# Editing a nanobody against a DUF3253 domain-containing protein

Target, a DUF3253 domain-containing protein from Cyclobacteriaceae: MSVEVLRTAIMDFCRRRKKKTFCPSEVVRQLFPQDWELFMPDIREEMMQMYREGLIELTQKGNPIDPNQNPGGPVRISGLAKPK

Starting nanobody, numbered sequentially along the chain: QVQLVETGGGLVQPGGSLRLSCAASGFQLDRVLVGWARQVPGKGLEWVSYIIPDGFIYYQDSVKGRFTISRDNAKSTVYLQMNSLKPEDTAVYYCATISYVKGKRRLQYSWGQGTQVTVSS

Co-folded model of the target and the binder:
């Protein structure tokens, strides 16, 4: 039995931030404030999966990210302009 | 040994209320993420609400304003107060906690046995 808490938290951030972007570290800092760095690989993996599924937008330095490649360095997450 | 035991489910009419309780043992309730997920017939498992160690609370949009999660650390108990219940809230509700295993960084889920909530006329 499994449901992904990271995915749930990302979608909740998107709803709360409306059109504003956020860093994936903000999500894990909220969920696991004392151990958030341990989950940076996990949240980055989940965000890329969600991006490839078309659930969220990802940008780096203001530009859309290639969904078929893993970005190097910081990225910004935001919700879709029009939810499906 | 981590144990989670849910109580408080049952049959209720639309518009009614139920209070679910989750008795927890084997860990400190304020050190982990703890919450409620539900298995809705014909749908997958979904998070309803959770509370994290620092007190931040998540609610699924469909329950905001109707459900309230709370944590009593002294009694090692998590509650879900469900008001204005609707037929679509019918589900098995599971208490759950999330931690990690040091060195593996894998999230570890622990689940109760579930309690049935049925909202029907």
């Amino acid at each position: 039995m499994s449901v992904e808490v990271l995915r749930t938290a990302i979608m909740d951030f998107c709803r709360r931030r409306k059109k504003k972007t956020f860093c994936p570290s903000e999500v894990v800092r909220q969920l696991f404030p004392q151990d958030w760095e341990l989950f940076m690989p996990d949240i980055r993996e989940e965000m890329m999966q969600m991006y490839r599924e078309g659930l969220i937008e990802l940008t780096q330095k203001g530009n859309p990210i290639d969904p078929n490649q893993n970005p190097g360095g910081p990225v910004r997450i935001s919700g879709l302009a029009k939810p499906k | 040994q981590v144990q989670l035991v849910e109580t408080g489910g049952g049959l209720v009419q639309p518009g009614g209320s139920l209070r679910l309780s989750c008795a927890a043992s084997g860990f400190q309730l304020d050190r982990v993420l703890v919450g409620w997920a539900r298995q809705v017939p014909g749908k997958g498992l979904e998070w309803v609400s959770y509370i994290i160690p620092d007190g931040f609370i998540y609610y699924q949009d469909s329950v905001k304003g109707r459900f309230t999660i709370s944590r009593d650390n002294a009694k090692s108990t998590v509650y879900l107060q469900m008001n204005s219940l609707k037929p679509e809230d019918t589900a098995v509700y599971y208490c759950a906690t999330i931690s990690y295993v040091k060195g593996k960084r894998r999230l570890q889920y622990s689940w109760g046995q579930g309690t049935q909530v049925t909202v029907s006329s």

All structures and binding effects here are computed predictions and should not be taken as experimental findings.

## Round 1: alanine in place of Phe56

Alanine replaces the binder's Phe56, a CDR2 residue that rests against the target's Gln30. On predicted binding against the starting design, the advantage goes to the start by a wide margin.

The variant has no reliable docked arrangement. A methyl group probably cannot cover the surface the ring did. The start remains the working design.

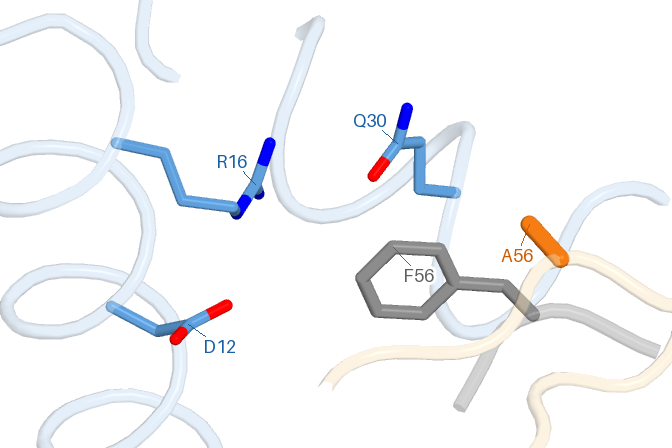
Alanine in place of Phe56 near target Asp12, Arg16 and Gln30, with the old side chain gray, the new one orange and target residues blue. Throughout, dashed lines are the polar contacts of just the one model drawn; only those that persist from model to model count as bonds in the text.

## Round 2: glutamine in place of Phe56, isoleucine in place of Leu107

Phe56 gives up its ring beside target Gln30, and CDR3's Leu107, which touches target Phe32 and Phe39, becomes its isomer. Note that this pair sharply weakens predicted affinity.

With no trustworthy placement to inspect, either the lost ring or the altered branching could be responsible. Both edits are dropped.

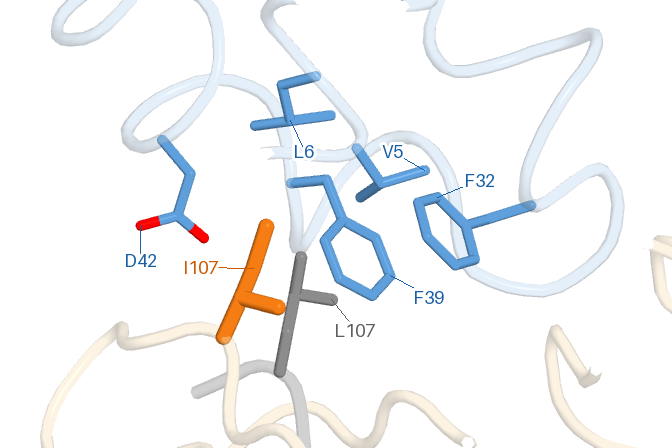
Isoleucine in place of Leu107, with target Val5, Leu6, Phe32, Phe39 and Asp42.

## Round 3: serine in place of Tyr58, lysine in place of Ile98

The binder's Tyr58 (CDR2) lies against target Thr8 and Asp12, and its Ile98 (CDR3) against target Val5. Here's what these edits do in the model: they lower affinity drastically.

The complex no longer settles convincingly. Serine removes a broad ring while lysine brings charge to a greasy patch, and either could be costly. Neither stays.

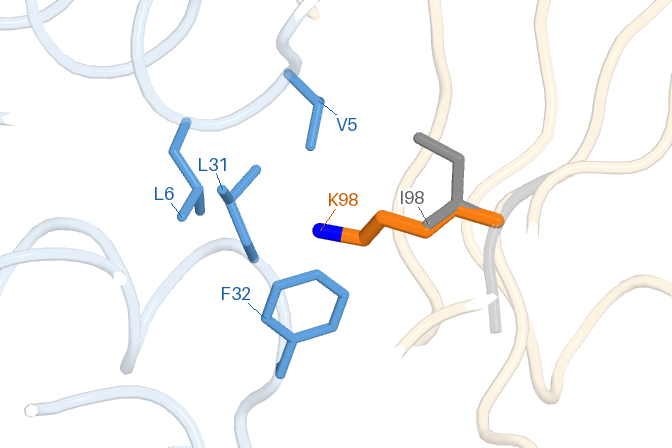
Lysine in place of Ile98, overlaid on the earlier design's pose, with target Val5, Leu6, Leu31 and Phe32.

## Round 4: tyrosine in place of Ile52, valine in place of Leu107

CDR2's Ile52, which touches target Gln30, grows, while Leu107, against target Phe32 and Phe39, shrinks. Variant versus working design: a large predicted advantage to the working design, which stands.

No dependable binding geometry emerges. Tyrosine may crowd its site, or valine may fall short of the target's rings.

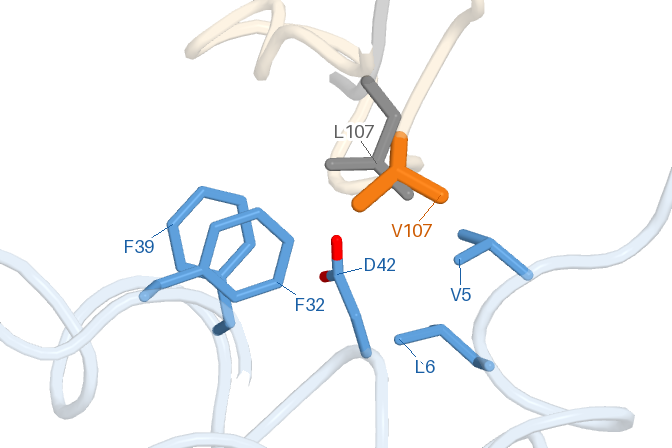
Valine in place of Leu107, with target Val5, Leu6, Phe32, Phe39 and Asp42.

## Round 5: phenylalanine in place of Tyr58, serine in place of Val101

Tyr58 loses its hydroxyl beside target Thr8 and Asp12. The other edit falls on CDR3's Val101, which has no consistent contact with the target. Together they greatly improve predicted affinity, and both enter the working design.

Phe58 keeps the same neighbors, and Ser101 stays clear of the target. Elsewhere, the binder's Leu33 meets target Leu31, Pro53 meets target Pro33, and Leu107's backbone hydrogen-bonds to target Asp42. Asp61 loses its salt bridge to target Arg15, and Tyr100 lets go of target Asp35. The binder seems to reseat itself, though neither edit can be credited alone.

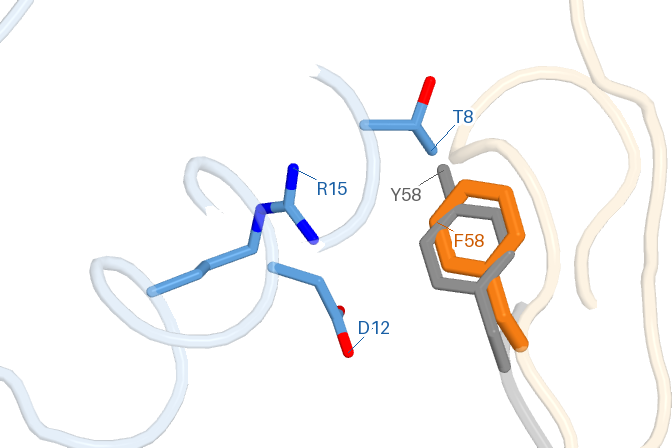
Phenylalanine in place of Tyr58, with target Thr8, Asp12 and Arg15.

## Round 6: valine in place of Pro53, arginine in place of Phe58

Both edits fall in CDR2, where Pro53 touches target Pro33 and Phe58 covers target Thr8 and Asp12. Their effect on this binder is a steep fall in computed affinity, so both are discarded.

The model cannot place the variant with any certainty. Arginine might in principle pair with Asp12, but target Arg15 is nearby and could repel it. Removing proline may also loosen the loop.

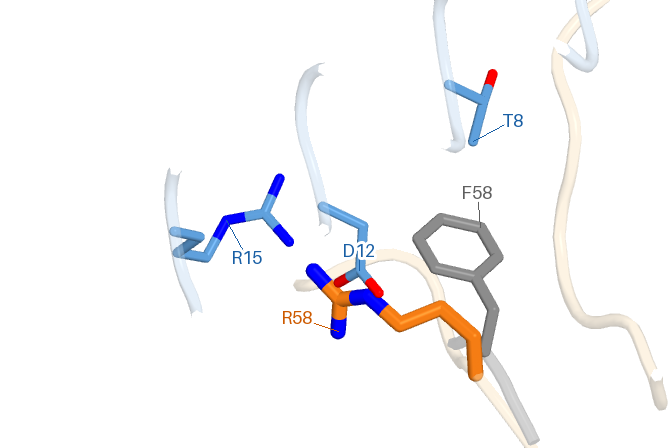
Arginine in place of Phe58, overlaid on the earlier design's pose, with target Thr8, Asp12 and Arg15.

## Round 7: phenylalanine in place of Tyr50

This edit removes only the hydroxyl of CDR2's Tyr50, which sits against target Val5 and Leu31. In predicted binding, the working design comes out far ahead and is retained.

Phe50 touches the same residues, so the contacts don't explain the loss. The hydroxyl may support the binder's own structure, but that is a guess.

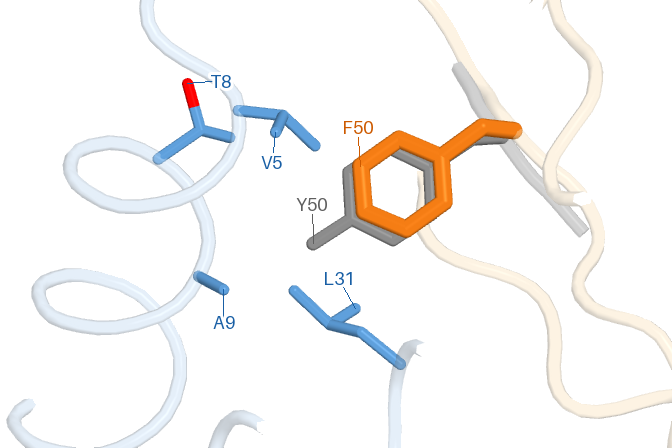
Phenylalanine in place of Tyr50, with target Val5, Thr8, Ala9 and Leu31.

## Round 8: isoleucine in place of Leu33, phenylalanine in place of Tyr100

CDR1's Leu33 touches target Leu31, and CDR3's Tyr100 leans on target Leu38 and Phe39. Conservative as they are, these edits weaken expected affinity severely and are dropped.

Both new side chains keep those partners, Ile33 adds target Phe32, and Asp61 regains its salt bridge to target Arg15. However, Pro53 leaves target Pro33, and Leu107's backbone bond to target Asp42 breaks. A small shift in seating may be the cost.

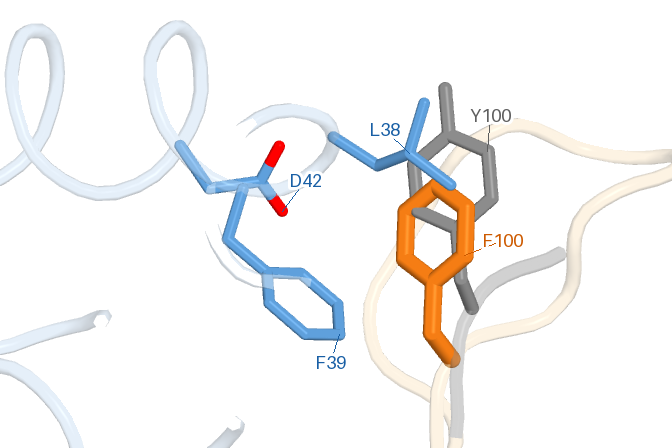
Phenylalanine in place of Tyr100, with target Leu38, Phe39 and Asp42.

## Round 9: asparagine in place of Arg31

Asparagine replaces the binder's Arg31, a CDR1 residue that only grazes target Gln34. Here's what that does: predicted affinity stays about the same.

Asn31 makes no lasting contact, suggesting this edge position contributes little. The working design keeps arginine.

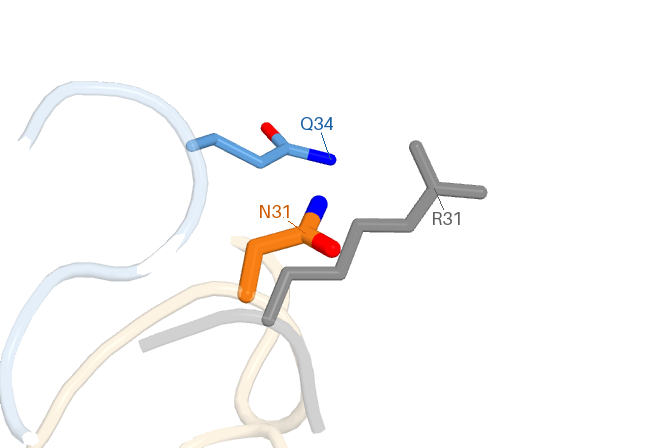
Asparagine in place of Arg31, with target Gln34.

## Round 10: tyrosine in place of Phe56, valine in place of Ile98

In the working design, Phe56 rests on target Arg16 and Gln30, and Ile98 on target Val5 and Phe32. Set against that design, this variant has the predicted advantage, and both edits carry forward.

Tyr56 still lies along Arg16 and now hydrogen-bonds to it and to target Asp12. Val98 keeps its partners, while Tyr50 slips off target Leu31. A hydroxyl can both donate and accept hydrogen bonds, which plausibly suits these charged residues, but valine's share of the gain is unknown.

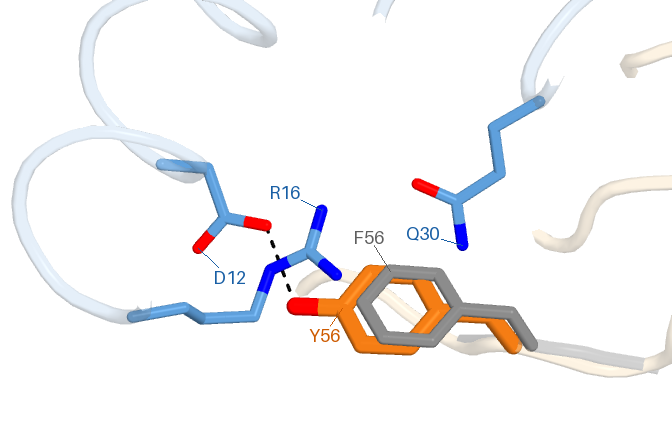
Tyrosine in place of Phe56, with target Asp12, Arg16 and Gln30.

## Round 11: tryptophan in place of Leu33, valine in place of Phe58

Leu33, against target Val5 and Leu31, gets larger, and Phe58, over target Thr8 and Asp12, gets smaller. Note that modelled affinity drops heavily, so neither edit is kept.

Trp33 trades Leu31 for target Phe32, and Val58 hardly reaches its partners. Tyr50 and Tyr56 pick up packing against Thr8 and Asp12 respectively, but Val98 loses Val5, and the binder's Lys64 approaches the like-charged target Arg15. The redistributed bulk probably disturbs the fit.

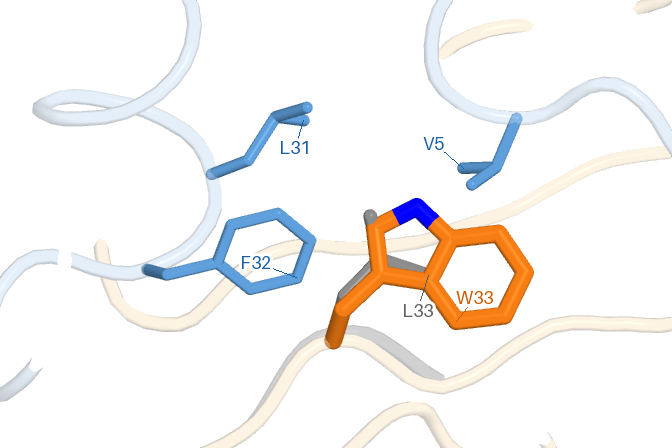
Tryptophan in place of Leu33, with target Val5, Leu31 and Phe32.

## Round 12: threonine in place of Ile52

Smaller, more polar threonine replaces Ile52, which touches target Gln30. Here's what it does to this binder: it raises predicted affinity and joins the working design.

Thr52 contacts target Leu31 instead. Around it, Tyr50 recovers Leu31, Leu33 reaches target Phe32, and Asp54 meets target Pro33. Less bulk likely lets CDR1 and CDR2 settle closer, which would also fit the poor showing of the variant carrying Tyr52.

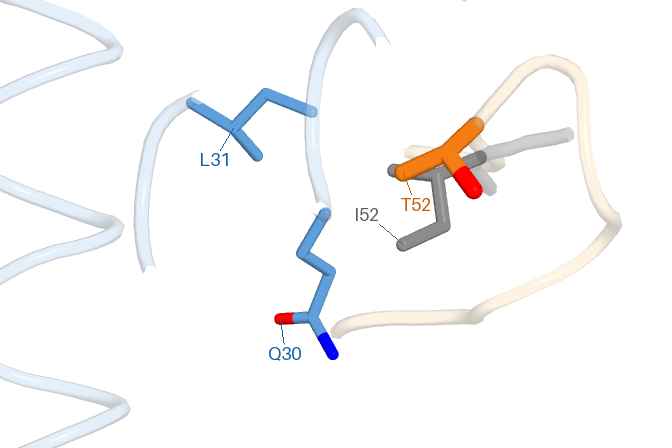
Threonine in place of Ile52, with target Gln30 and Leu31.

## Round 13: asparagine in place of Leu33, tyrosine in place of Asp54

The binder's Leu33 now nestles among target Val5, Leu31 and Phe32, and CDR2's Asp54 touches target Pro33. Comparing predicted binding, the working design wins by a long way and is unchanged.

The variant finds no credible docking position. Burying an amide in that hydrophobic cluster is a likely penalty, although Tyr54's bulk could also interfere.

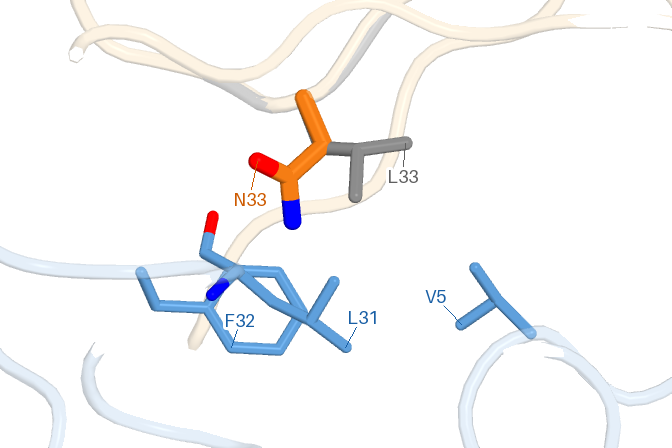
Asparagine in place of Leu33, overlaid on the earlier design's pose, with target Val5, Leu31 and Phe32.

## Round 14: proline in place of Leu107

Proline replaces Leu107, which contacts target Leu6, Phe32, Phe39 and Asp42 and hydrogen-bonds to Asp42 through its backbone. This edit weakens predicted affinity and is set aside.

Pro107 retains only Phe39, and Leu33 loses target Phe32. Proline has no backbone NH to donate and a shorter reach, and both probably matter.

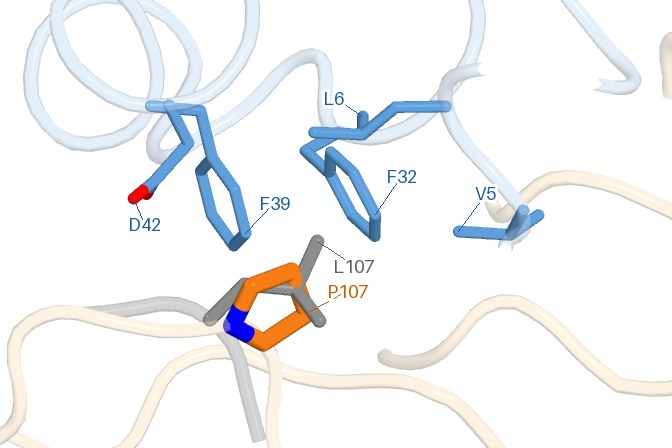
Proline in place of Leu107, with target Val5, Leu6, Phe32, Phe39 and Asp42.

## Round 15: tryptophan in place of Tyr56, threonine in place of Leu107

Tyr56 hydrogen-bonds to target Asp12 and Arg16 and rests on Arg16 and Gln30, while Leu107 spans target Leu6, Phe32, Phe39 and Asp42. Replacing both leaves computed affinity about where it was, so the working design stays.

Trp56 keeps the packing without the hydrogen bonds. Thr107 loses Leu6 and Phe32, but holds Phe39 and the backbone bond to Asp42, and adds a side-chain bond to that aspartate. Asp61 pairs with target Arg15 again. Gains and losses may cancel.

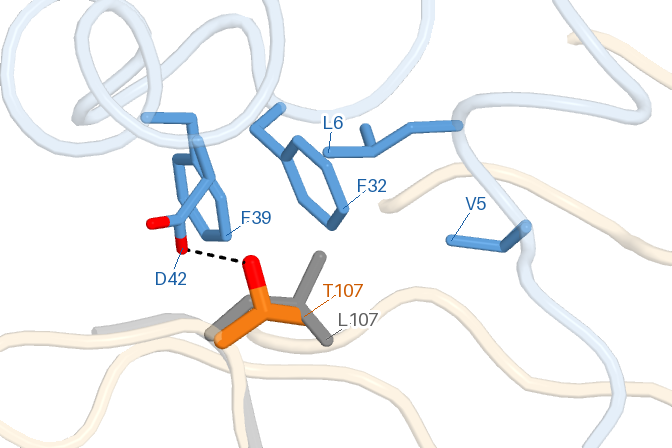
Threonine in place of Leu107, with target Val5, Leu6, Phe32, Phe39 and Asp42.

## Round 16: glutamine in place of Tyr56, asparagine in place of Tyr100

Amides replace Tyr56, which engages target Asp12, Arg16 and Gln30, and Tyr100, which leans on target Leu38 and Phe39. What this does to the binder is lower its predicted affinity, and neither edit is kept.

Gln56 touches only Gln30, and Asn100 keeps its hydrophobic neighbors but probably covers them less well. Tyr109 loses its packing on target Val5. The salt bridge from Asp61 to target Arg15 returns but apparently cannot compensate.

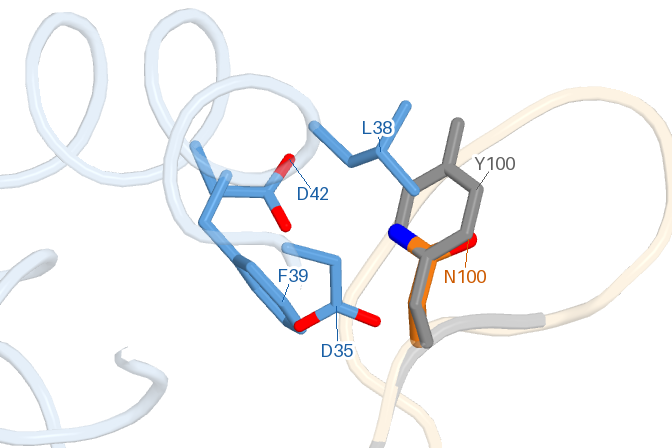
Asparagine in place of Tyr100, with target Asp35, Leu38, Phe39 and Asp42.

## What this target wants from a binder

The best design comes from round 12 and carries Thr52, Tyr56, Phe58, Val98 and Ser101. It is predicted to bind far better than the start, with a confidently modelled interface.

Its sequence: QVQLVETGGGLVQPGGSLRLSCAASGFQLDRVLVGWARQVPGKGLEWVSYITPDGYIFYQDSVKGRFTISRDNAKSTVYLQMNSLKPEDTAVYYCATVSYSKGKRRLQYSWGQGTQVTVSS

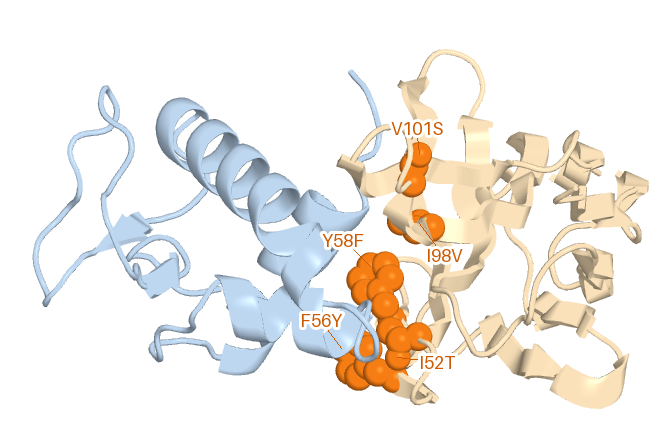
The final complex, with the target pale blue, the binder pale orange and side chains that differ from the start as orange spheres.

The predictions favor close, mostly hydrophobic coverage of target Val5, Leu31 and Phe32 by the binder's Leu33, Tyr50, Thr52 and Val98. Single edits support a small residue at 52 and keeping the hydroxyl at 50. Framework residues Leu45, Trp47 and Trp111 surround target Val3, and Tyr109 hydrogen-bonds to the backbone of target Val5, though none of these was varied.

Along the target's Thr8 to Arg16 helix, the models favor aromatic rings: phenylalanine at 58, and at 56 a tyrosine that can bond to Asp12 and Arg16, with tryptophan a possible alternative. In CDR3, they favor Tyr100 against target Leu38 and Phe39, and a residue at 107 that touches Phe39 while keeping its backbone bond to target Asp42. Binder position 31 appears tolerant, and the salt bridge to target Arg15 looks dispensable.

The clearest things to avoid are alanine at 56, phenylalanine at 50 and proline at 107. Predictions also go against charged or amide side chains in the hydrophobic patch, extra bulk at 33 or 52, and losing the ring at 58, although that evidence comes from paired edits.